User: The target is a bacterial protein with a flavodoxin-like fold, and the binder is a nanobody.
Target sequence: MNILVVFAHPNYNQSIINRRFVEEIKKICAIDFHPLNELYPDGKIDIPFEKNALLRADRVVFQFPLHWYNVTPILKKYVENVLEHGFAYGLDGDKLKGKEFLTAVTVGGPEEAYSRSSANSFTMDDFIKPFEQTAMLTGMNFRKTYAVYNALTLGRENNESKLAQLAKEFIHHITDPYLDPSMKRNVS
Starting nanobody: EVQLVESGGGLVQPGGSLRLSCAASGVTFRVYGEGWFRQAPGKGREFVATHFSSDTSGRTNYADSVKGRFTISRDNAGNSVYLQMNSLRAEDTAVYYCLFYIYRDGPNGFSFLYWGQGTQVTVSS

In silico complex, binder last:
């Protein structure tokens, strides 16, 4: 399974968690890692290059910090420029159909802040709905989001044992074939 | 494994010049792009210059703060990238990191961004 990670963190080298996740991605031979901010510092996306990566991928992961409850600017530009009519949707726009799609997000606050009984009136699932709708429009199969909460606290603590465990969980999630509900685990 | 080693940093007076070099080893895949970022104390890494040679033809980009003063170049035969820095200013003081973006198509295809260890440039009178 080929996995495309479209990574859109404006300064991941200052993020202890995201740096650790990127180090683990590096170890996986079947991951195409596209750090958009470093690849396109002028915001001019290489559309043929990105379309080819999408065509090769079986699973597409958008990895970003949830800034102002949404994507970072370069990721929005990626969606606007790369997921265009005649490729991702519309007439003859069936090129992403059947691929798996998920988000991997980091947030500064605790998980409790993303419940209906919290300071935020909406859950994490609510904030992810635009991506689920994007998957429906493009014919991709939306899969369960991976979310890391308390990113600010985890960054300040910088505990290698915790970071290593989170990185293992992250890799396990984005590579898990059983995110597809039609897949069955081997049972004897 | 891909390893990047920067050199050519140092202490220079305002208005001076330096040439940074970055040598890549262990490159067994296509190189789709190379560049330089820099990091001043307490700040994130910021874009300086990139050159991408993807299927859409090469594109060279410079940060506005260095345009006309810095020039990125590459050794066509080797895996080395250079940054010629002229008319240096105090605000150019930073650790300079080279990067390479390596790409491979096909079964077990992957891509990844590799950073060097950094070289210090200090512009002070």
């Amino acid at each position: 399974m080929n996995i495309l990670v479209v990574f859109a963190h404006p300064n991941y080298n200052q993020s202890i968690i995201n740096r650790r996740f990127v180090e683990e991605i590096k170890k996986i031979c079947a991951i195409d890692f596209h750090p958009l901010n470093e690849l396109y510092p002028d915001g001019k996306i290489d559309i043929p290059f990105e379309k080819n990566a999408l065509l090769r991928a079986d699973r597409v992961v958008f990895q970003f910090p949830l800034h102002w409850y949404n994507v970072t600017p370069i990721l929005k530009k990626y969606v606007e420029n790369v997921l265009e009519h005649g490729f991702a949707y519309g007439l003859d726009g069936d090129k992403l159909k059947g691929k798996e799609f998920l988000t991997a997000v980091t947030v500064g606050g605790p998980e409790e802040a993303y419940s209906r009984s919290s300071a935020n009136s909406f859950t994490m699932d609510d904030f992810i709905k635009p991506f689920e709708q994007t998957a429906m429009l493009t014919g991709m199969n939306f899969r369960k989001t991976y979310a890391v909460y308390n990113a600010l606290t985890l960054g300040r603590e910088n505990n290698e044992s915790k970071l290593a465990q989170l990185a293992k969980e992250f890799i396990h999630h984005i590579t898990d074939p059983y995110l597809d509900p039609s897949m069955k685990r081997n049972v004897s | 494994e891909v390893q990047l080693v920067e050199s050519g940093g140092g202490l220079v007076q305002p208005g001076g010049s330096l040439r940074l070099s970055c040598a890549a080893s262990g490159v067994t895949f296509r190189v789709y792009g190379e560049g330089w970022f820099r990091q001043a104390p307490g700040k994130g890494r910021e874009f300086v210059a990139t050159h991408f040679s993807s299927d859409t033809s090469g594109r060279t980009n410079y940060a506005d703060s260095v345009k006309g003063r810095f020039t990125i170049s590459r050794d066509n035969a080797g895996n080395s990238v250079y940054l010629q820095m002229n008319s240096l200013r105090a605000e150019d003081t930073a650790v300079y990191y080279c990067l390479f973006y390596i790409y491979r198509d096909g079964p077990n295809g992957f891509s990844f961004l590799y950073w060097g260890q950094g070289t210090q440039v200090t512009v002070s009178s």
Where do they meet?

Advisor: The site spans the target's strand from I31 to P35, helical residues such as V22, K26, L39 and F49, and a loop bearing D42 and D46. The nanobody's CDR3 loop runs along the strand, with CDR1, CDR2 and framework residues alongside. Numbering is sequential along each chain, with no antibody scheme. None of these nanobodies has been made or assayed, so all structures and outcomes are computed.

User: Each mutant is compared with the incumbent, the best design so far. What does S to T at position 54 do?

Advisor: It is predicted to be very harmful. In CDR2, S54 hydrogen bonds to the target's D46, and the mutant cannot be placed reliably. Threonine keeps the hydroxyl, so its extra methyl may fit poorly, though the contacts don't settle this.

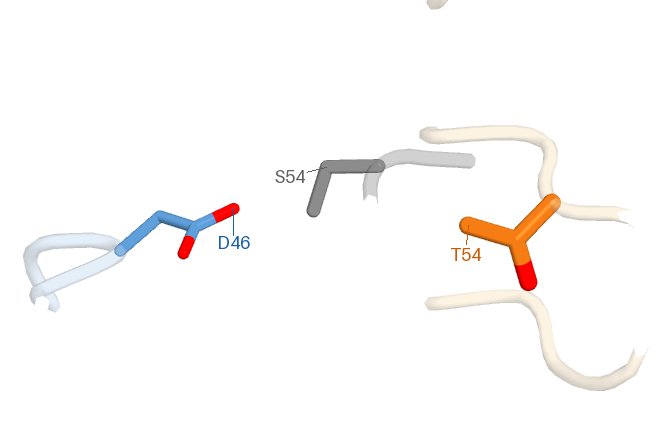
S to T at position 54 near target D46, overlaid on the earlier pose, with the old side chain gray, the new one orange and target residues blue. In every panel, a dashed line is a polar contact in that particular model; the text follows the consensus of the predictions, so the two can differ.

User: And G to L at position 33?

Advisor: The modelled interface improves, making this the incumbent. The CDR1 glycine has no lasting contact, whereas leucine rests against the target's L39, plausibly burying hydrophobic surface. The binder's N61 also gains a hydrogen bond to target D42, although its F52 leaves L39 and its E1 loses a salt bridge to target K26.

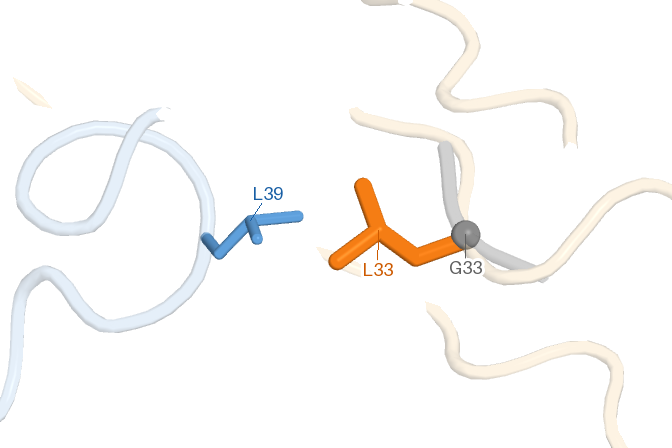
G to L at position 33, with target L39.

User: What about Y to K at position 114?

Advisor: That mutant is far inferior by the score. Y114, in CDR3, lies against the target's K26, and with lysine no dependable binding mode emerges. Trading a ring for a positive charge beside another lysine is a likely cause.

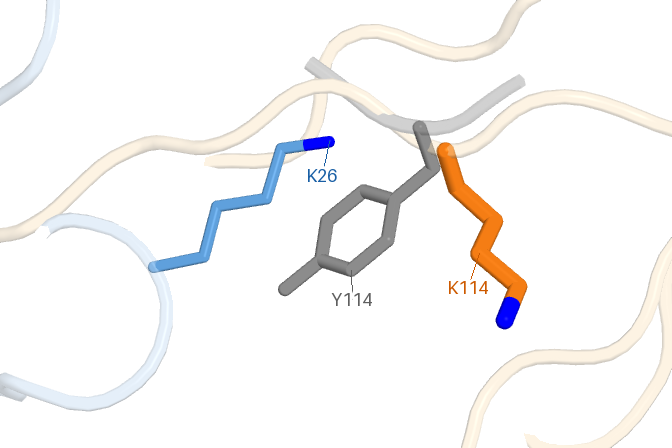
Y to K at position 114, with target K26.

User: How does Y to L at position 103 fare?

Advisor: It is predicted to be harmless, with no real gain, so the incumbent stays. Both side chains touch the target's F49, suggesting that this CDR3 position needs no ring. Nearby, the binder's F110 gains contact with target A30 and I31, while several hydrogen bonds involving backbone disappear.

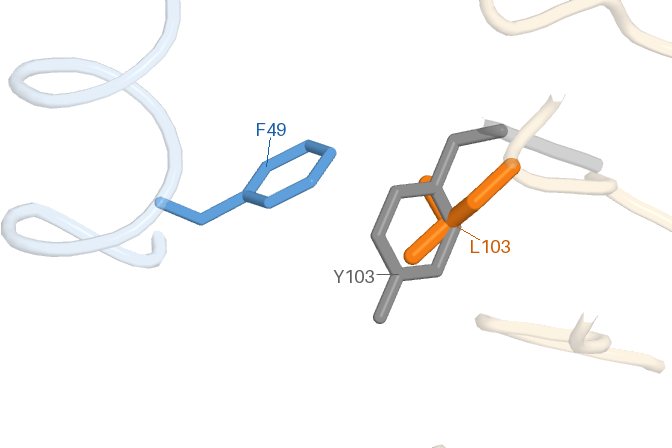
Y to L at position 103, with target F49.

User: What if the swap is Y to N at position 114?

Advisor: The modelled interface deteriorates sharply. Asparagine only grazes the target's K26, and the binder's F112 loses target V22 and F33. Since a neutral residue also fares badly, charge cannot be the whole story. The broad tyrosine ring probably covers K26 and steadies the loop.

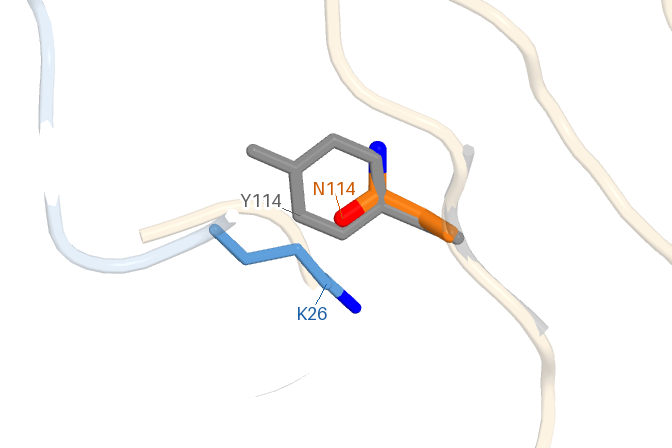
Y to N at position 114, with target K26.

User: Take F to Y at position 112 together with L to N at position 113.

Advisor: The pair is predicted to be very harmful. In the incumbent's CDR3, F112 nestles among the target's V22, I25, K26 and F33, while L113 lies over target P35 and E38. The mutant has no trustworthy placement. Both swaps add polarity, but this comparison cannot separate them.

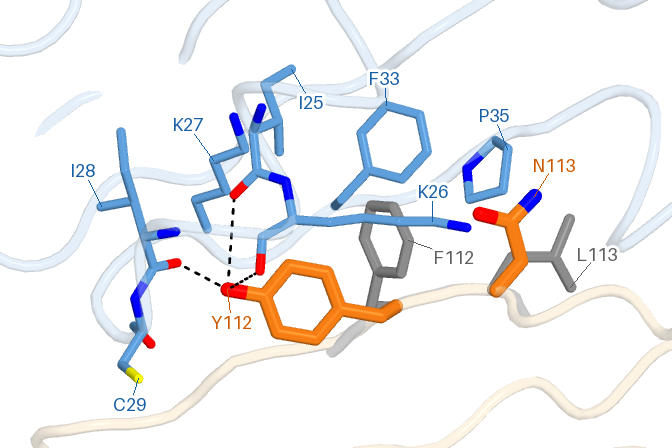
F to Y at position 112 and L to N at position 113, with target residues including K26, F33 and P35.

User: And F to V at position 112?

Advisor: By the score, it is far inferior. Of phenylalanine's four target partners, valine keeps only K26, and the binder's F110 loses its backbone hydrogen bond to target D32. Valine is hydrophobic but seems too short to fill this space.

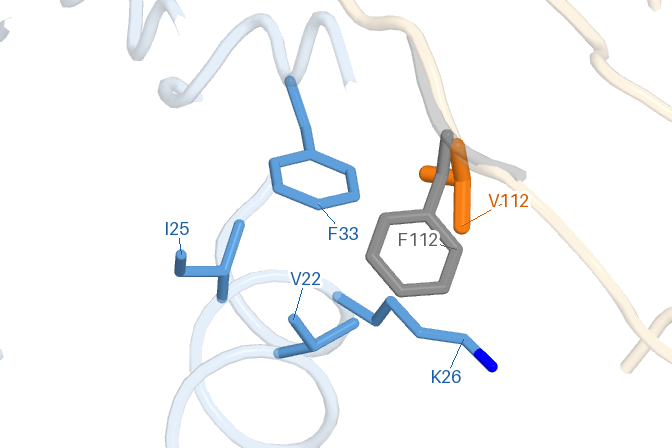
F to V at position 112, with target V22, I25, K26 and F33.

User: What comes of Y to R at position 103 with G to I at position 109?

Advisor: This mutant is superior by the score and becomes the incumbent. Arginine retains the contact with target F49 and adds a salt bridge to target D32, though it sits near the target's positive R56. Further along CDR3, G109 only brushes the target, whereas isoleucine leans on D32 and R56 and pairs its backbone with that of target I31. In CDR2, F52 also gains target L39 and F49. Either swap, or both, could be responsible.

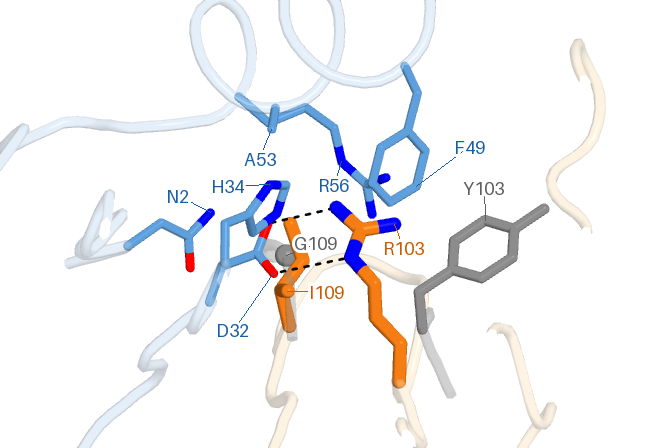
Y to R at position 103 and G to I at position 109, with target residues including D32, F49 and R56.

User: How about T to N at position 56?

Advisor: The swap is predicted to be harmless, and the incumbent stands. In CDR2, T56 hydrogen bonds to the target's D46 and touches its P48, while asparagine holds no stable contact. Those interactions appear dispensable.

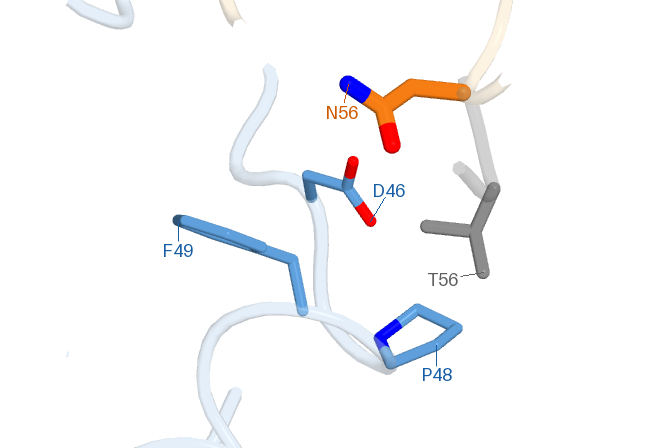
T to N at position 56, with target D46, P48 and F49.

User: And L to V at position 99 plus L to P at position 113?

Advisor: The modelled interface deteriorates badly. Both CDR3 leucines lie against the target's E38, with L113 also covering target P35, and the mutant finds no convincing position. Valine shortens one side chain, while proline removes a backbone hydrogen bond donor and constrains the loop. Either could be to blame.

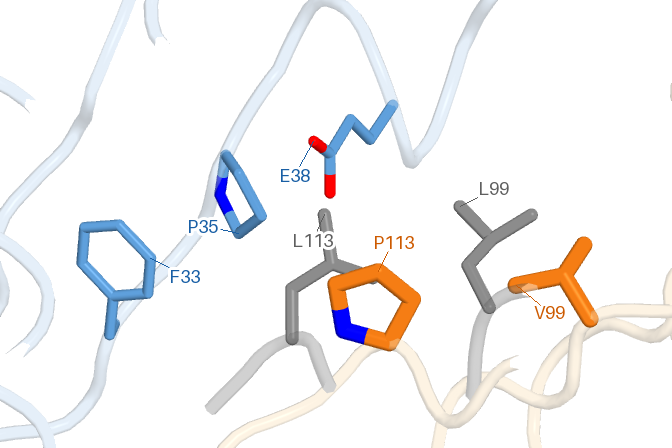
L to V at position 99 and L to P at position 113, with target F33, P35 and E38.

User: What does R to Q at position 103 change?

Advisor: It is about level by the score, so arginine stays. Glutamine replaces the salt bridge to target D32 with a hydrogen bond and loses target F49, but avoids the like charge near target R56. The binder's D105 also loses its salt bridge to R56. The charge at 103 thus looks optional, hinting that I109 matters in the earlier pair, though it is never introduced alone.

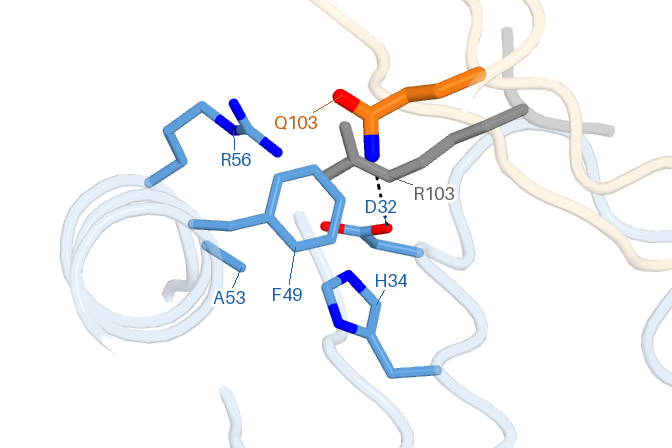
R to Q at position 103, with target residues including D32, F49 and R56.

User: Consider T to M at position 56 with I to W at position 109.

Advisor: Together they are predicted to be strongly harmful. Methionine exchanges target D46 and P48 for F49. Tryptophan keeps target D32 and R56 and adds N2 and A30, but its backbone pairing shifts from I31 to A30. Meanwhile, the binder's F52 loses target L39 and F49, and its S54 loses target D46. Added bulk may displace the loops, but neither swap is isolated.

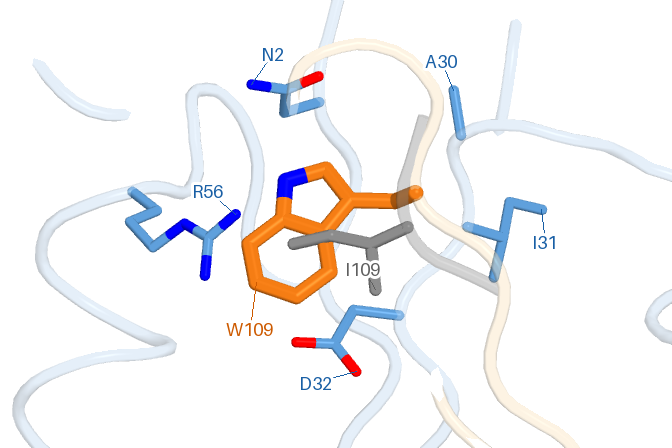
I to W at position 109, with target N2, A30, I31, D32 and R56.

User: What about F to W at position 112?

Advisor: The modelled interface is about as good as before, and the incumbent remains. In this background F112 touches the target's I17 and V22, and tryptophan keeps both and adds target F33. There seems to be room for a larger ring, with no clear reward.

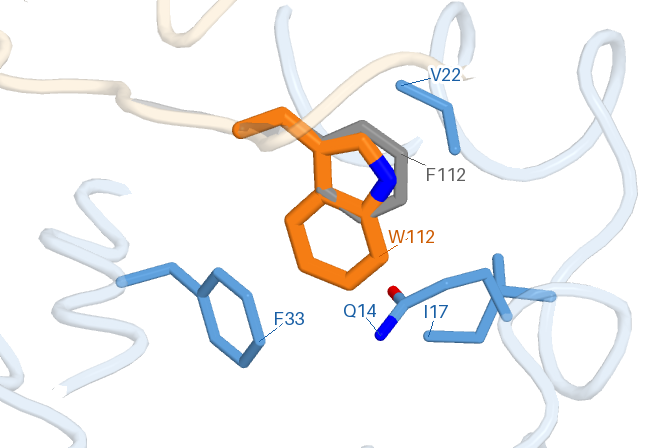
F to W at position 112, with target Q14, I17, V22 and F33.

User: And Y to V at position 101?

Advisor: This mutant is far inferior by the score. Y101, in CDR3, hydrogen bonds to the backbone of target F33 and fits against F33, P35 and L39. With valine, the complex cannot be modelled with confidence. Losing both ring and hydroxyl probably removes a central anchor.

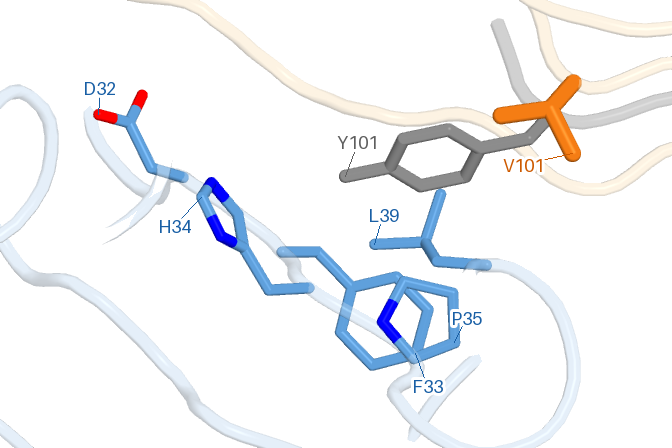
Y to V at position 101, with target residues including F33, P35 and L39.

User: How does F to Y at position 112 do by itself?

Advisor: It is predicted to be helpful, and the mutant takes over as incumbent. Tyrosine keeps target V22, exchanges target I17 for K26, and hydrogen bonds to the V22 backbone. Its hydroxyl plausibly adds a polar anchor while preserving the ring. That casts suspicion on the asparagine at 113 in the earlier pair, although the background differs.

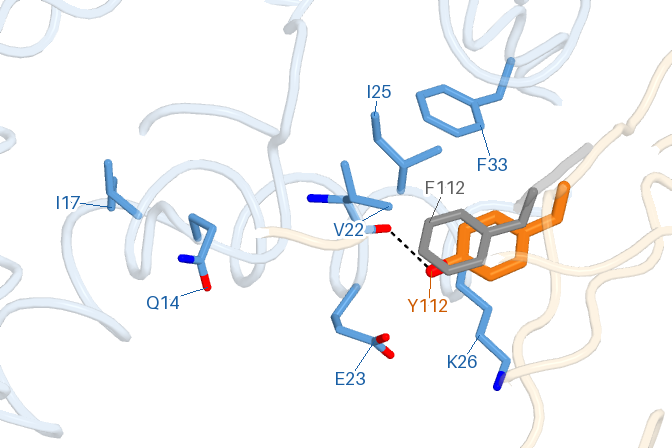
F to Y at position 112, with target residues including I17, V22 and K26.

User: What happens with L to R at position 113?

Advisor: The modelled interface deteriorates severely. Leucine covers the target's P35 and E38, and the arginine mutant yields no reliable arrangement. Although E38 is acidic, this spot seems to call for a compact hydrophobic side chain more than an opposite charge.

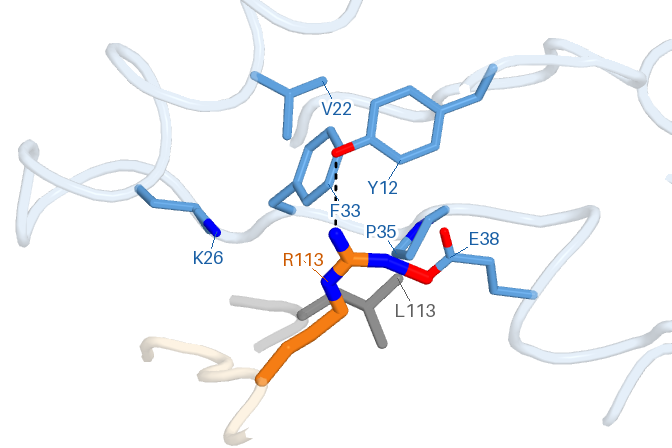
L to R at position 113, with target residues including P35 and E38.

User: And F to V at position 52?

Advisor: It is inferior by the score. F52 reaches from CDR2 to the target's L39, D46 and F49, while valine keeps no consistent contact, presumably for lack of reach. New hydrogen bonds elsewhere, including binder Y32 to target D46, do not make up the difference.

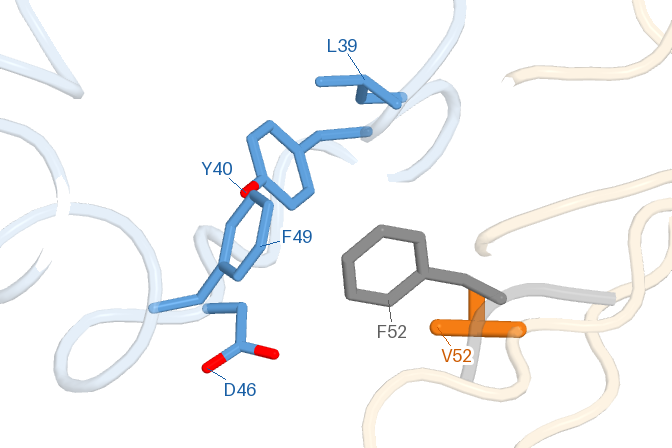
F to V at position 52, with target L39, Y40, D46 and F49.

User: Which design comes out best overall?

Advisor: The incumbent carrying G to L at position 33, Y to R at position 103, G to I at position 109 and F to Y at position 112. It is far superior to the start by the score, and its interface is predicted with confidence.
Final nanobody: EVQLVESGGGLVQPGGSLRLSCAASGVTFRVYLEGWFRQAPGKGREFVATHFSSDTSGRTNYADSVKGRFTISRDNAGNSVYLQMNSLRAEDTAVYYCLFYIRRDGPNIFSYLYWGQGTQVTVSS

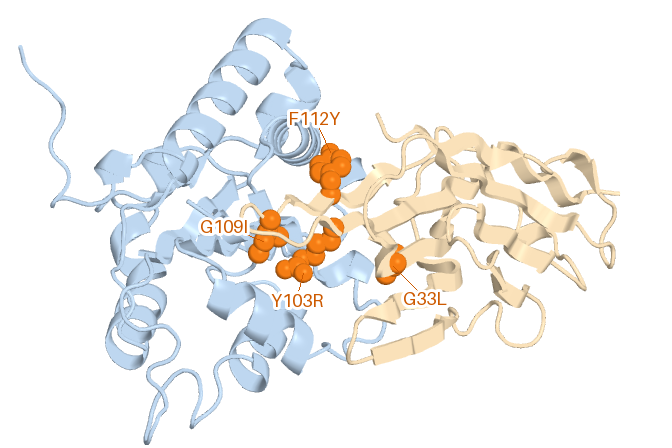
The final complex, with the target pale blue, the binder pale orange and side chains that differ from the start as orange spheres.

User: So what does this target want from a binder?

Advisor: The predictions favor a CDR3 that hydrogen bonds along the target's I31 to F33 strand, supported by aromatic side chains. They favor tyrosine at binder position 101 against target F33, P35 and L39, tyrosine at 114 over target K26, and a large ring at 112, preferably tyrosine, beside target V22. Leucine at 113 suits target P35 and E38, while leucine at 33 and phenylalanine at 52 cover target L39. Serine is preferred to threonine at 54, and isoleucine at 109 is supported as part of a pair. Position 103 is tolerant, and 56 accepts asparagine.

The predictions argue against shrinking the rings at 52, 101, 112 or 114, putting a positive charge at 113 or 114, or enlarging 56 and 109 together. Every mutant that replaces the binder's L113 fares much worse, so they favor keeping it.